Mutating a minibinder against L-threonylcarbamoyladenylate synthase

The surface this binder covered on bacterial L-threonylcarbamoyladenylate synthase ran from a helical patch, nonpolar with charged edges, across several loops to a largely hydrophobic set of strands. The 63-residue minibinder met it with two helices and a C-terminal tail.

Target sequence: MIIKDNKIENALINLNNGNMIIYETDTLYGLGVDATNSEAILKINKLKKRAMPLSVMLKSINEIRKYASVSENEFKIIEKILPGPFTLLLKPKPSNLSNFVTHNSNKIGIRVPNNKFCLQLLSKFKKPIITTSVNVHGTQSLNNIDEIEEKFFNIDIYEGNVNNDSNGSTILDFMENKINIIRQGDGMFNL

Starting binder: SNEEYIEAINKIMEGAVDADEKFGLTKEQREAIVKALEAFQKAAYEAFTKKNGVDDVYDFSFF

A model of the two together, with the target as the first chain:
């Protein structure tokens, strides 16, 4: 159902009940659940027909070091680009995240979206939220709200303003003591 | 192969969700299943990476 009023309060209820949400971001619409809830992440895996590592969104760059190892030099770079349309691949640390976020791999994908709904929701929820594309594996991500509602009718959609021409987030890999651009999306980054 | 590893993980995890939907699991049963799935995924990933090296299991179209 498309939700237009009391979006934060409604989304909090869904997240606290282990339900999926679809929501505006600074790039595309995102699909998410409580990132500390393994049962909820399994629902995303079934919906997408693929159990793979997923990224999380955090309320601020100050939260990143709870979930990932970041040097002072790396943090200075992060301060210049987040909040923003970037996904950072960083070295994970032990945390309260479900093991199904990273699948014990050596990378965690982290976002701090430049989007008021996302940041307000994260501030009130006080836990990381999964953020992934609105699609089934092997299909194009959806960004039109009417198409999303038609295909994912059992999931509440928090309508907002997305970038209709978005190519998704720019993915930066911070591993190996250097920064590599894995995917050029909406975020402009120069090495 | 990387795809064969991913397919094995997908089948087990989907089966757990299907069982809950079909039979209505208790909280304790869901928690036990999650623990078993975590152990399975960890062991399978370690076996895969030992044989093939550290491999990227990411699908960046999800990001």
């Amino acid at each position: 159902m498309i939700i237009k009023d009391n979006k934060i309060e409604n989304a909090l209820i869904n997240l606290n009940n282990g339900n999926m949400i679809i929501y505006e971001t600074d790039t595309l619409y995102g699909l998410g659940v409580d990132a500390t809830n393994s049962e909820a992440i399994l629902k995303i895996n079934k919906l997408k027909k693929r159990a793979m590592p997923l990224s999380v969104m955090l309320k601020s760059i100050n939260e990143i070091r709870k979930y990932a190892s970041v040097s002072e030099n790396e943090f200075k770079i992060i301060e210049k680009i987040l909040p923003g349309p970037f996904t950072l691949l960083l070295k994970p640390k032990p945390s309260n995240l479900s093991n199904f976020v990273t699948h014990n791999s050596n990378k965690i994908g982290i976002r701090v979206p430049n989007n008021k709904f996302c940041l307000q929701l994260l501030s009130k929820f006080k836990k990381p939220i999964i953020t992934t594309s609105v699609n089934v594996h092997g299909t194009q991500s959806l960004n039109n709200i009417d198409e999303i509602e038609e295909k994912f009718f059992n999931i509440d959609i928090y309508e907002g303003n997305v970038n209709n021409d978005s190519n998704g987030s720019t993915i930066l890999d911070f591993m190996e003591n250097k920064i590599n651009i894995i995917r050029q999306g909406d975020g402009m980054f120069n090495l | 192969s990387n795809e064969e590893y991913i397919e094995a993980i997908n089948k087990i995890m989907e089966g757990a969700v299907d069982a809950d939907e079909k039979f209505g699991l208790t909280k304790e049963q869901r928690e036990a299943i999650v623990k078993a799935l975590e152990a399975f995924q960890k062991a399978a990933y370690e076996a895969f990476t030992k044989k093939n090296g550290v491999d990227d299991v990411y699908d960046f179209s999800f990001f």

All structures and outcomes here were computed from predicted interfaces, with nothing measured. Each round mutated the current lead, meaning the best design so far, and was compared with it.

Round 1. Predicted binding after Val34Gln was sharply reduced. Val34, on helix 2, had rested against the target's Ser38, and the variant could not be placed reliably. A longer, polar side chain may have fitted that spot poorly.

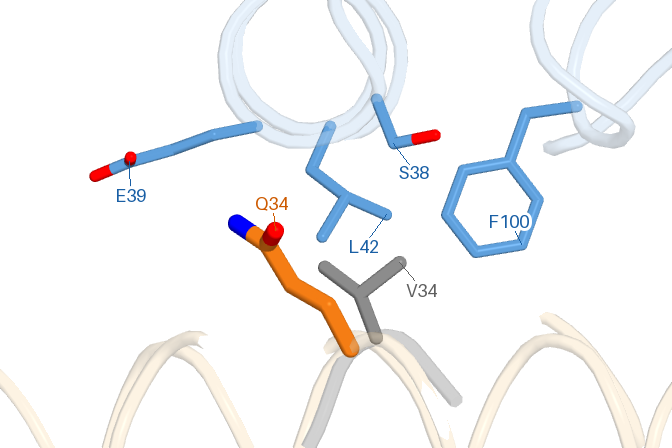
Val34Gln, with the old side chain in gray, the new one in orange, and target Ser38, Glu39, Leu42 and Phe100 in blue. In every panel, a dashed line is a polar contact in that particular model; the discussion ignores those that don't recur across predictions.

Round 2. With Arg30His and Asp59Ile, the modelled binder appeared to bind far less tightly. Arg30 on helix 2 had formed a salt bridge with target Glu39, while Asp59 in the tail had touched target Met52 and hydrogen-bonded to target His137. Isoleucine's side chain cannot make that bond, but without a dependable structure the cause stayed unclear.

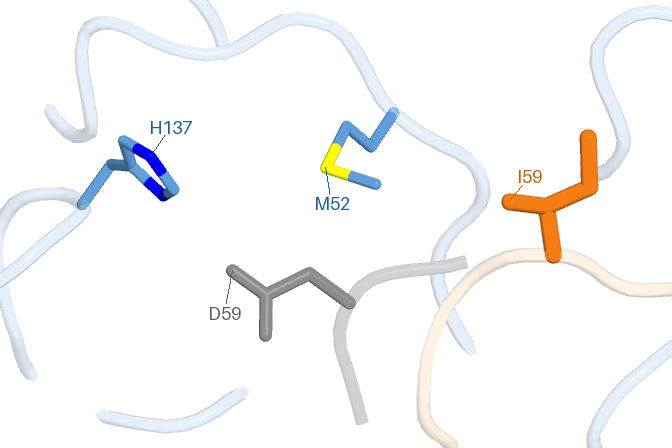
Asp59Ile overlaid on the earlier pose, with target Met52 and His137.

Round 3. The variant carrying Ile9Arg and Asp59Gln showed a large loss of predicted affinity. Ile9 on helix 1 had only grazed the target's Ala51 and His103. No convincing binding mode emerged, and either the bulky new charge or the altered tail could have been responsible.

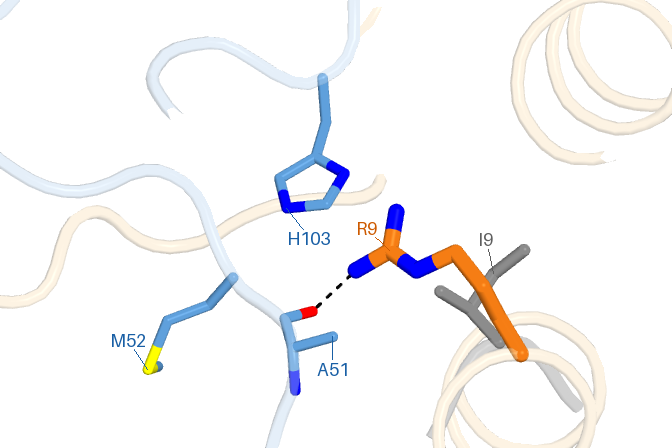
Ile9Arg beside target Ala51, Met52 and His103.

Round 4. The complex bearing Arg30Ser was predicted to be tighter than with the current lead. Serine gave up the salt bridge and hardly reached target Glu39. Binder Val34 picked up that glutamate and binder Tyr58 gained target Met52 and His103, although binder Met13 and Leu37 lost packing. The benefit may have come from this resettling. Arg30Ser was carried forward.

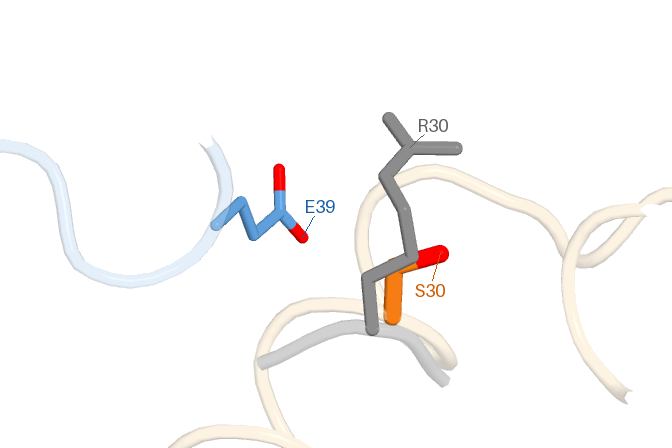
Arg30Ser beside target Glu39.

Round 5. The model said Leu37Ile with Lys42Val greatly weakened the interface. On helix 2, Leu37 had brushed target Leu42 and Phe100, and Lys42 had lain against target Asn104. The variant's placement was uncertain. Both replacements branch near the backbone, which might have strained the helix.

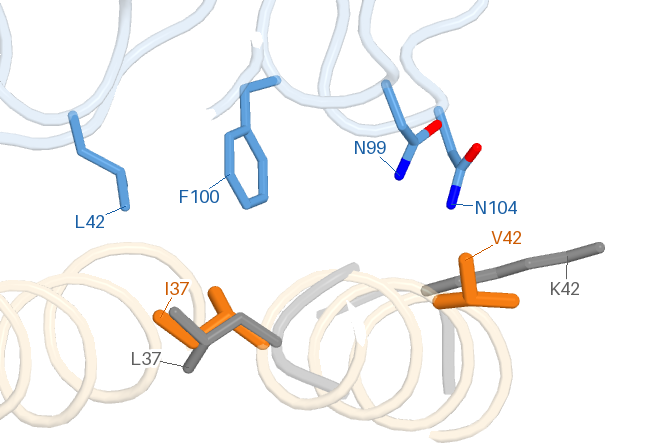
Leu37Ile and Lys42Val with target Leu42, Asn99, Phe100 and Asn104.

Round 6. Computed binding after Glu38Val and Asp56Gly was far worse than that of the current lead. Glu38 on helix 2 had hydrogen-bonded to target Ser38 and contacted target Asn99 and Phe100, while Asp56 in the tail had bonded to target Ser105. Neither new residue offers a polar side chain, which may be why no trustworthy complex was found.

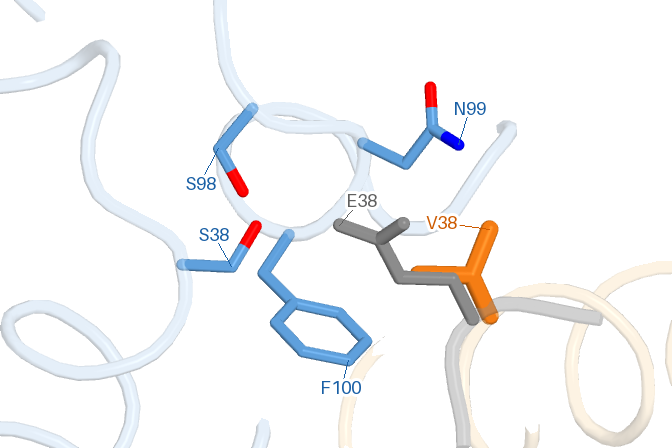
Glu38Val overlaid on the earlier pose, with target Ser38, Ser98, Asn99 and Phe100.

Round 7. Predicted binding after Phe63Tyr was reduced. Both versions of the binder's last residue nestled against target Pro53, Leu54, Ser55, Leu89 and Gly109 and made a backbone hydrogen bond to target Arg183. The contacts did not explain the loss, though a hydroxyl may be costly in such a nonpolar pocket.

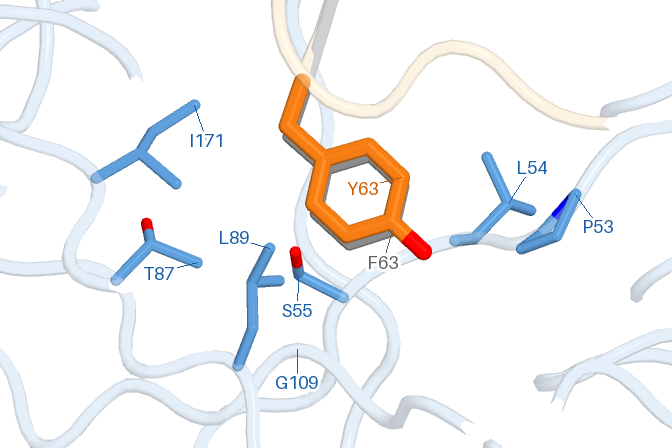
Phe63Tyr among target Pro53, Leu54, Ser55, Thr87, Leu89, Gly109 and Ile171.

Round 8. With Glu21Met and Val34His, the binder was expected to bind much less tightly. Glu21 on helix 1 had paired with target Lys46, and Val34 had sat against target Ser38 and Glu39. The prediction settled on no clear arrangement. Losing the charge pair and crowding position 34 were both plausible causes.

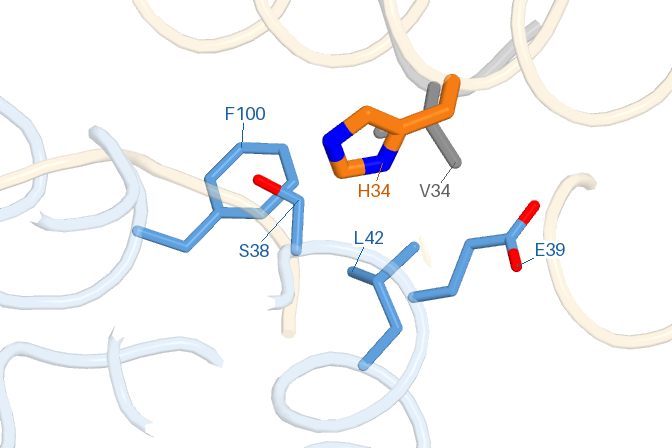
Val34His overlaid on the earlier pose, with target Ser38, Glu39, Leu42 and Phe100.

Round 9. Lys42Tyr plus Asp56Gln gave a steep drop in predicted affinity. The original lysine had contacted target Asn104, and the aspartate had hydrogen-bonded to target Ser105. The variant could not be positioned with confidence, perhaps because both mutations put larger side chains against the same target loop.

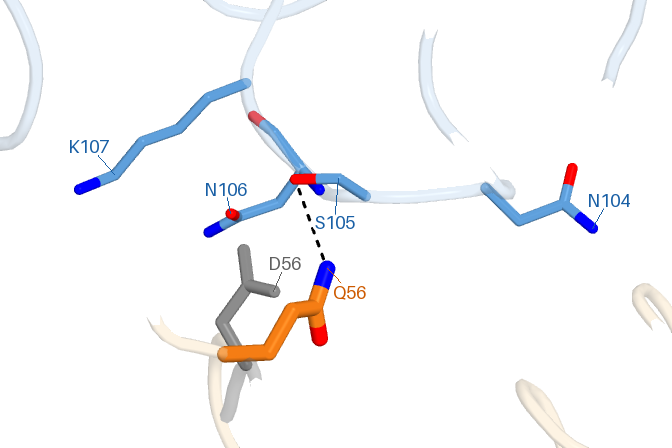
Asp56Gln with target Asn104, Ser105, Asn106 and Lys107.

Round 10. The complex bearing Ile6Ala and Phe62Trp was modelled as looser than with the current lead. On helix 1, alanine still touched target Arg50, as isoleucine had. In the tail, tryptophan kept target His137 and added target Gly138, while binder Glu14 gained target Lys46. These extra contacts left the decline unexplained, although alanine presumably buried less surface.

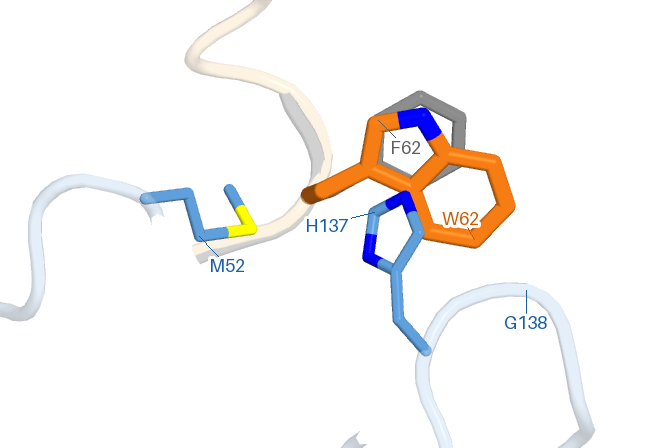
Phe62Trp with target Met52, His137 and Gly138.

Round 11. According to the model, Lys42Phe with Phe60Arg severely weakened the interface. Lys42 had met target Asn104, and the tail's Phe60 had covered target Pro53, Leu89 and Lys107. No reliable structure resulted. Arginine would seem ill suited to a greasy patch beside a lysine, but its effect was not isolated.

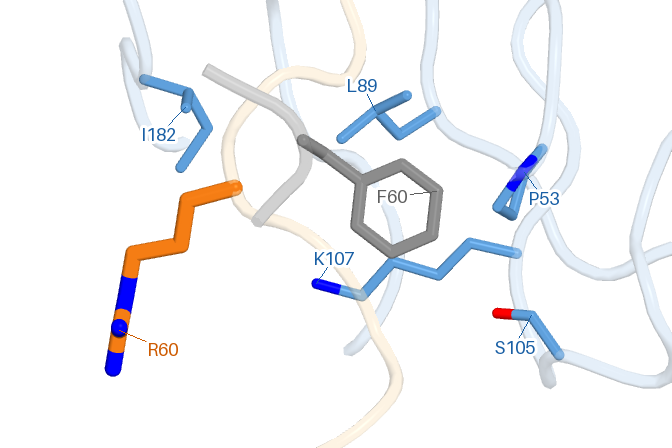
Phe60Arg overlaid on the earlier pose, with target Pro53, Leu89, Ser105, Lys107 and Ile182.

Round 12. Predicted binding after Ile9Ala and Glu31Met was much worse than that of the current lead. Ile9 had only skimmed target Ala51, as Glu31 on helix 2 had target Glu39, yet the variant had no well-defined placement. Such light contacts did not account for this, so an effect on the binder's own fold was possible.

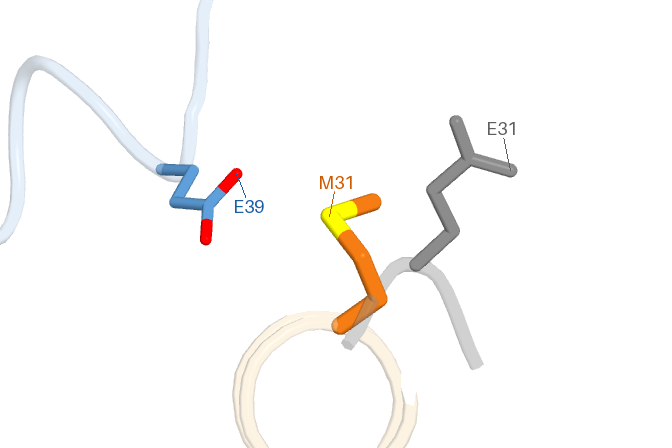
Glu31Met beside target Glu39.

Round 13. Computed binding after Asp55Asn was essentially unchanged. Either residue at this tail position made only glancing contact with target Asn106, suggesting that the charge mattered little. The mutation was not kept.

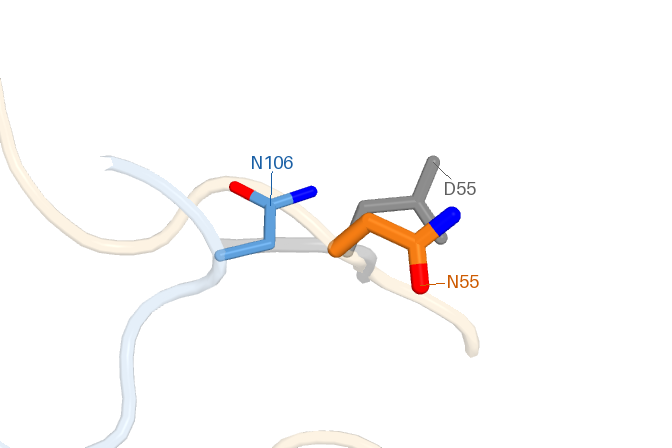
Asp55Asn beside target Asn106.

Round 14. With Asn10Gln and Met13Phe, the modelled binder appeared to bind more tightly. On helix 1, Gln10 kept asparagine's hydrogen bonds to the target backbone at Arg50 and Ala51, added one at Asn45, and extended its packing to target Lys49. Phe13 retained methionine's contacts with target Leu42 and Phe100 and reached Ala51 and His103 too. Binder Glu14 also met target Lys46. The longer amide, the broader ring or both may have helped, and the pair was carried forward.

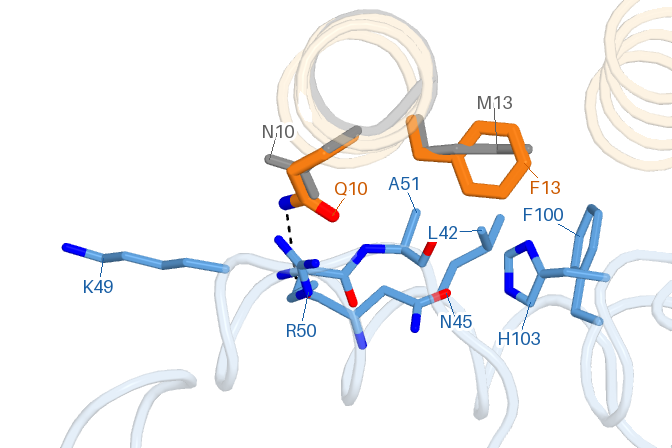
Asn10Gln and Met13Phe with target Leu42, Asn45, Lys49, Arg50, Ala51, Phe100 and His103.

Round 15. Ser30Arg plus Gln41Glu brought a gain in predicted affinity. Arg30 restored the salt bridge to target Glu39. On helix 2, Gln41 had hydrogen-bonded to the target's Asn104 and His103 backbone, whereas Glu41 bonded to that histidine's side chain, a natural partner for a carboxylate. Binder Val34 gained packing against target Ser38, and binder Glu38 lost its bond there. Since removing Arg30 had helped in round 4, its value may depend on context, and neither mutation could be credited alone. Both were kept.

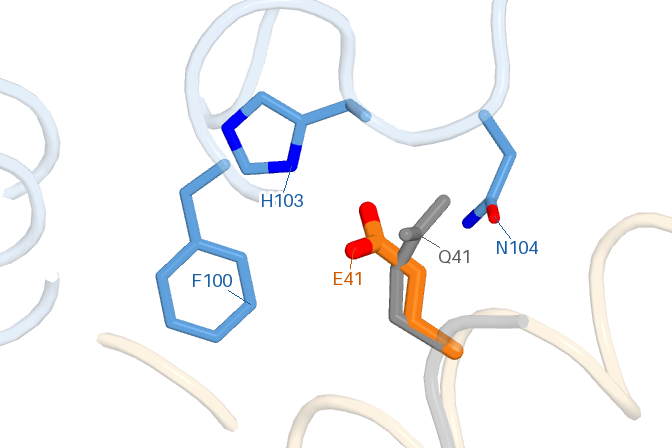
Gln41Glu with target Phe100, His103 and Asn104.

Round 16. The complex bearing Lys42Gln was predicted to be about as tight as with the current lead. Lysine by now scarcely reached target Asn104, and glutamine did likewise. Binder Phe62 lost its packing against target His137 at no evident cost. Lys42 stayed.

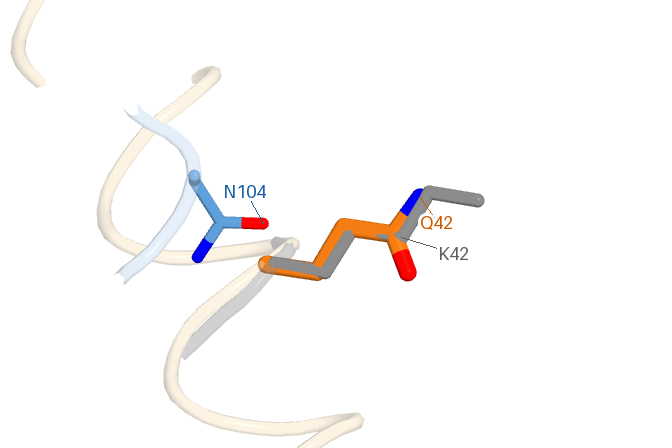
Lys42Gln beside target Asn104.

Round 17. The model said Phe62Leu left the interface about as strong as before. Phenylalanine had leaned on target His137, while leucine only brushed target Met52, His137 and Arg183. The ring therefore seemed dispensable, but the current lead was retained.

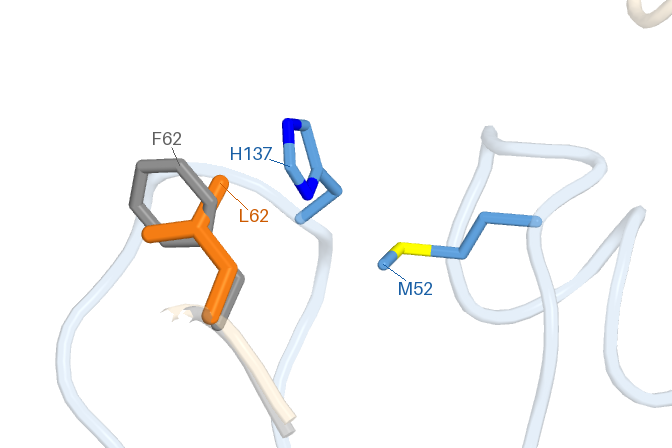
Phe62Leu with target Met52 and His137.

The best design came from round 15 and was predicted to bind far better than the start. With position 30 back to arginine, its net mutations were Asn10Gln, Met13Phe and Gln41Glu.

Final binder: SNEEYIEAIQKIFEGAVDADEKFGLTKEQREAIVKALEAFEKAAYEAFTKKNGVDDVYDFSFF

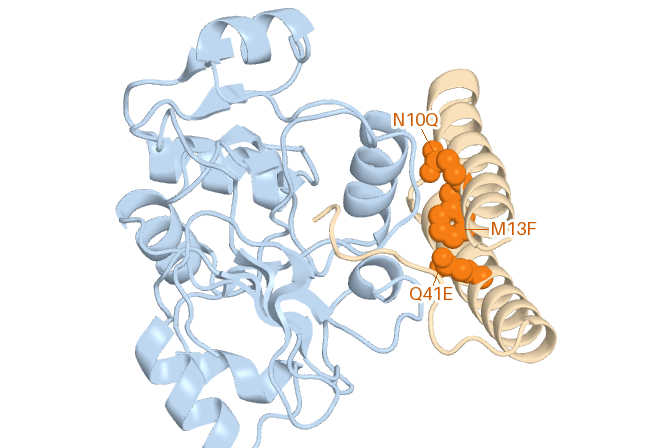
The final complex, with the target in pale blue, the binder in pale orange, and side chains that differ from the start as orange spheres.

On helix 1, the predictions favored a long amide at position 10 reaching the target backbone, together with an aromatic ring at 13 over target Leu42, Phe100 and His103. Around them, nonpolar Ile6 and Val17 supplied packing, while acids at 3, 18 and 21 paired with target Arg50 or Lys46. On helix 2, they favored a compact valine at 34, and the best combination had Leu37 on target Leu42, Glu38 on target Asn99 and Phe100, Glu41 bonded to target His103, and Arg30 opposite target Glu39, though that salt bridge was not essential.

In the tail, the favored design held target Ser105 with Asp56 and gathered Tyr58, Phe60 and Phe63 around target Pro53. Binder positions 42, 55 and 62 tolerated mild substitutions. The clearest things to avoid were glutamine at 34 and tyrosine at 63. A charge at 60, or replacements at 9, 56 and 59, also looked risky, but were only ever tested alongside another mutation.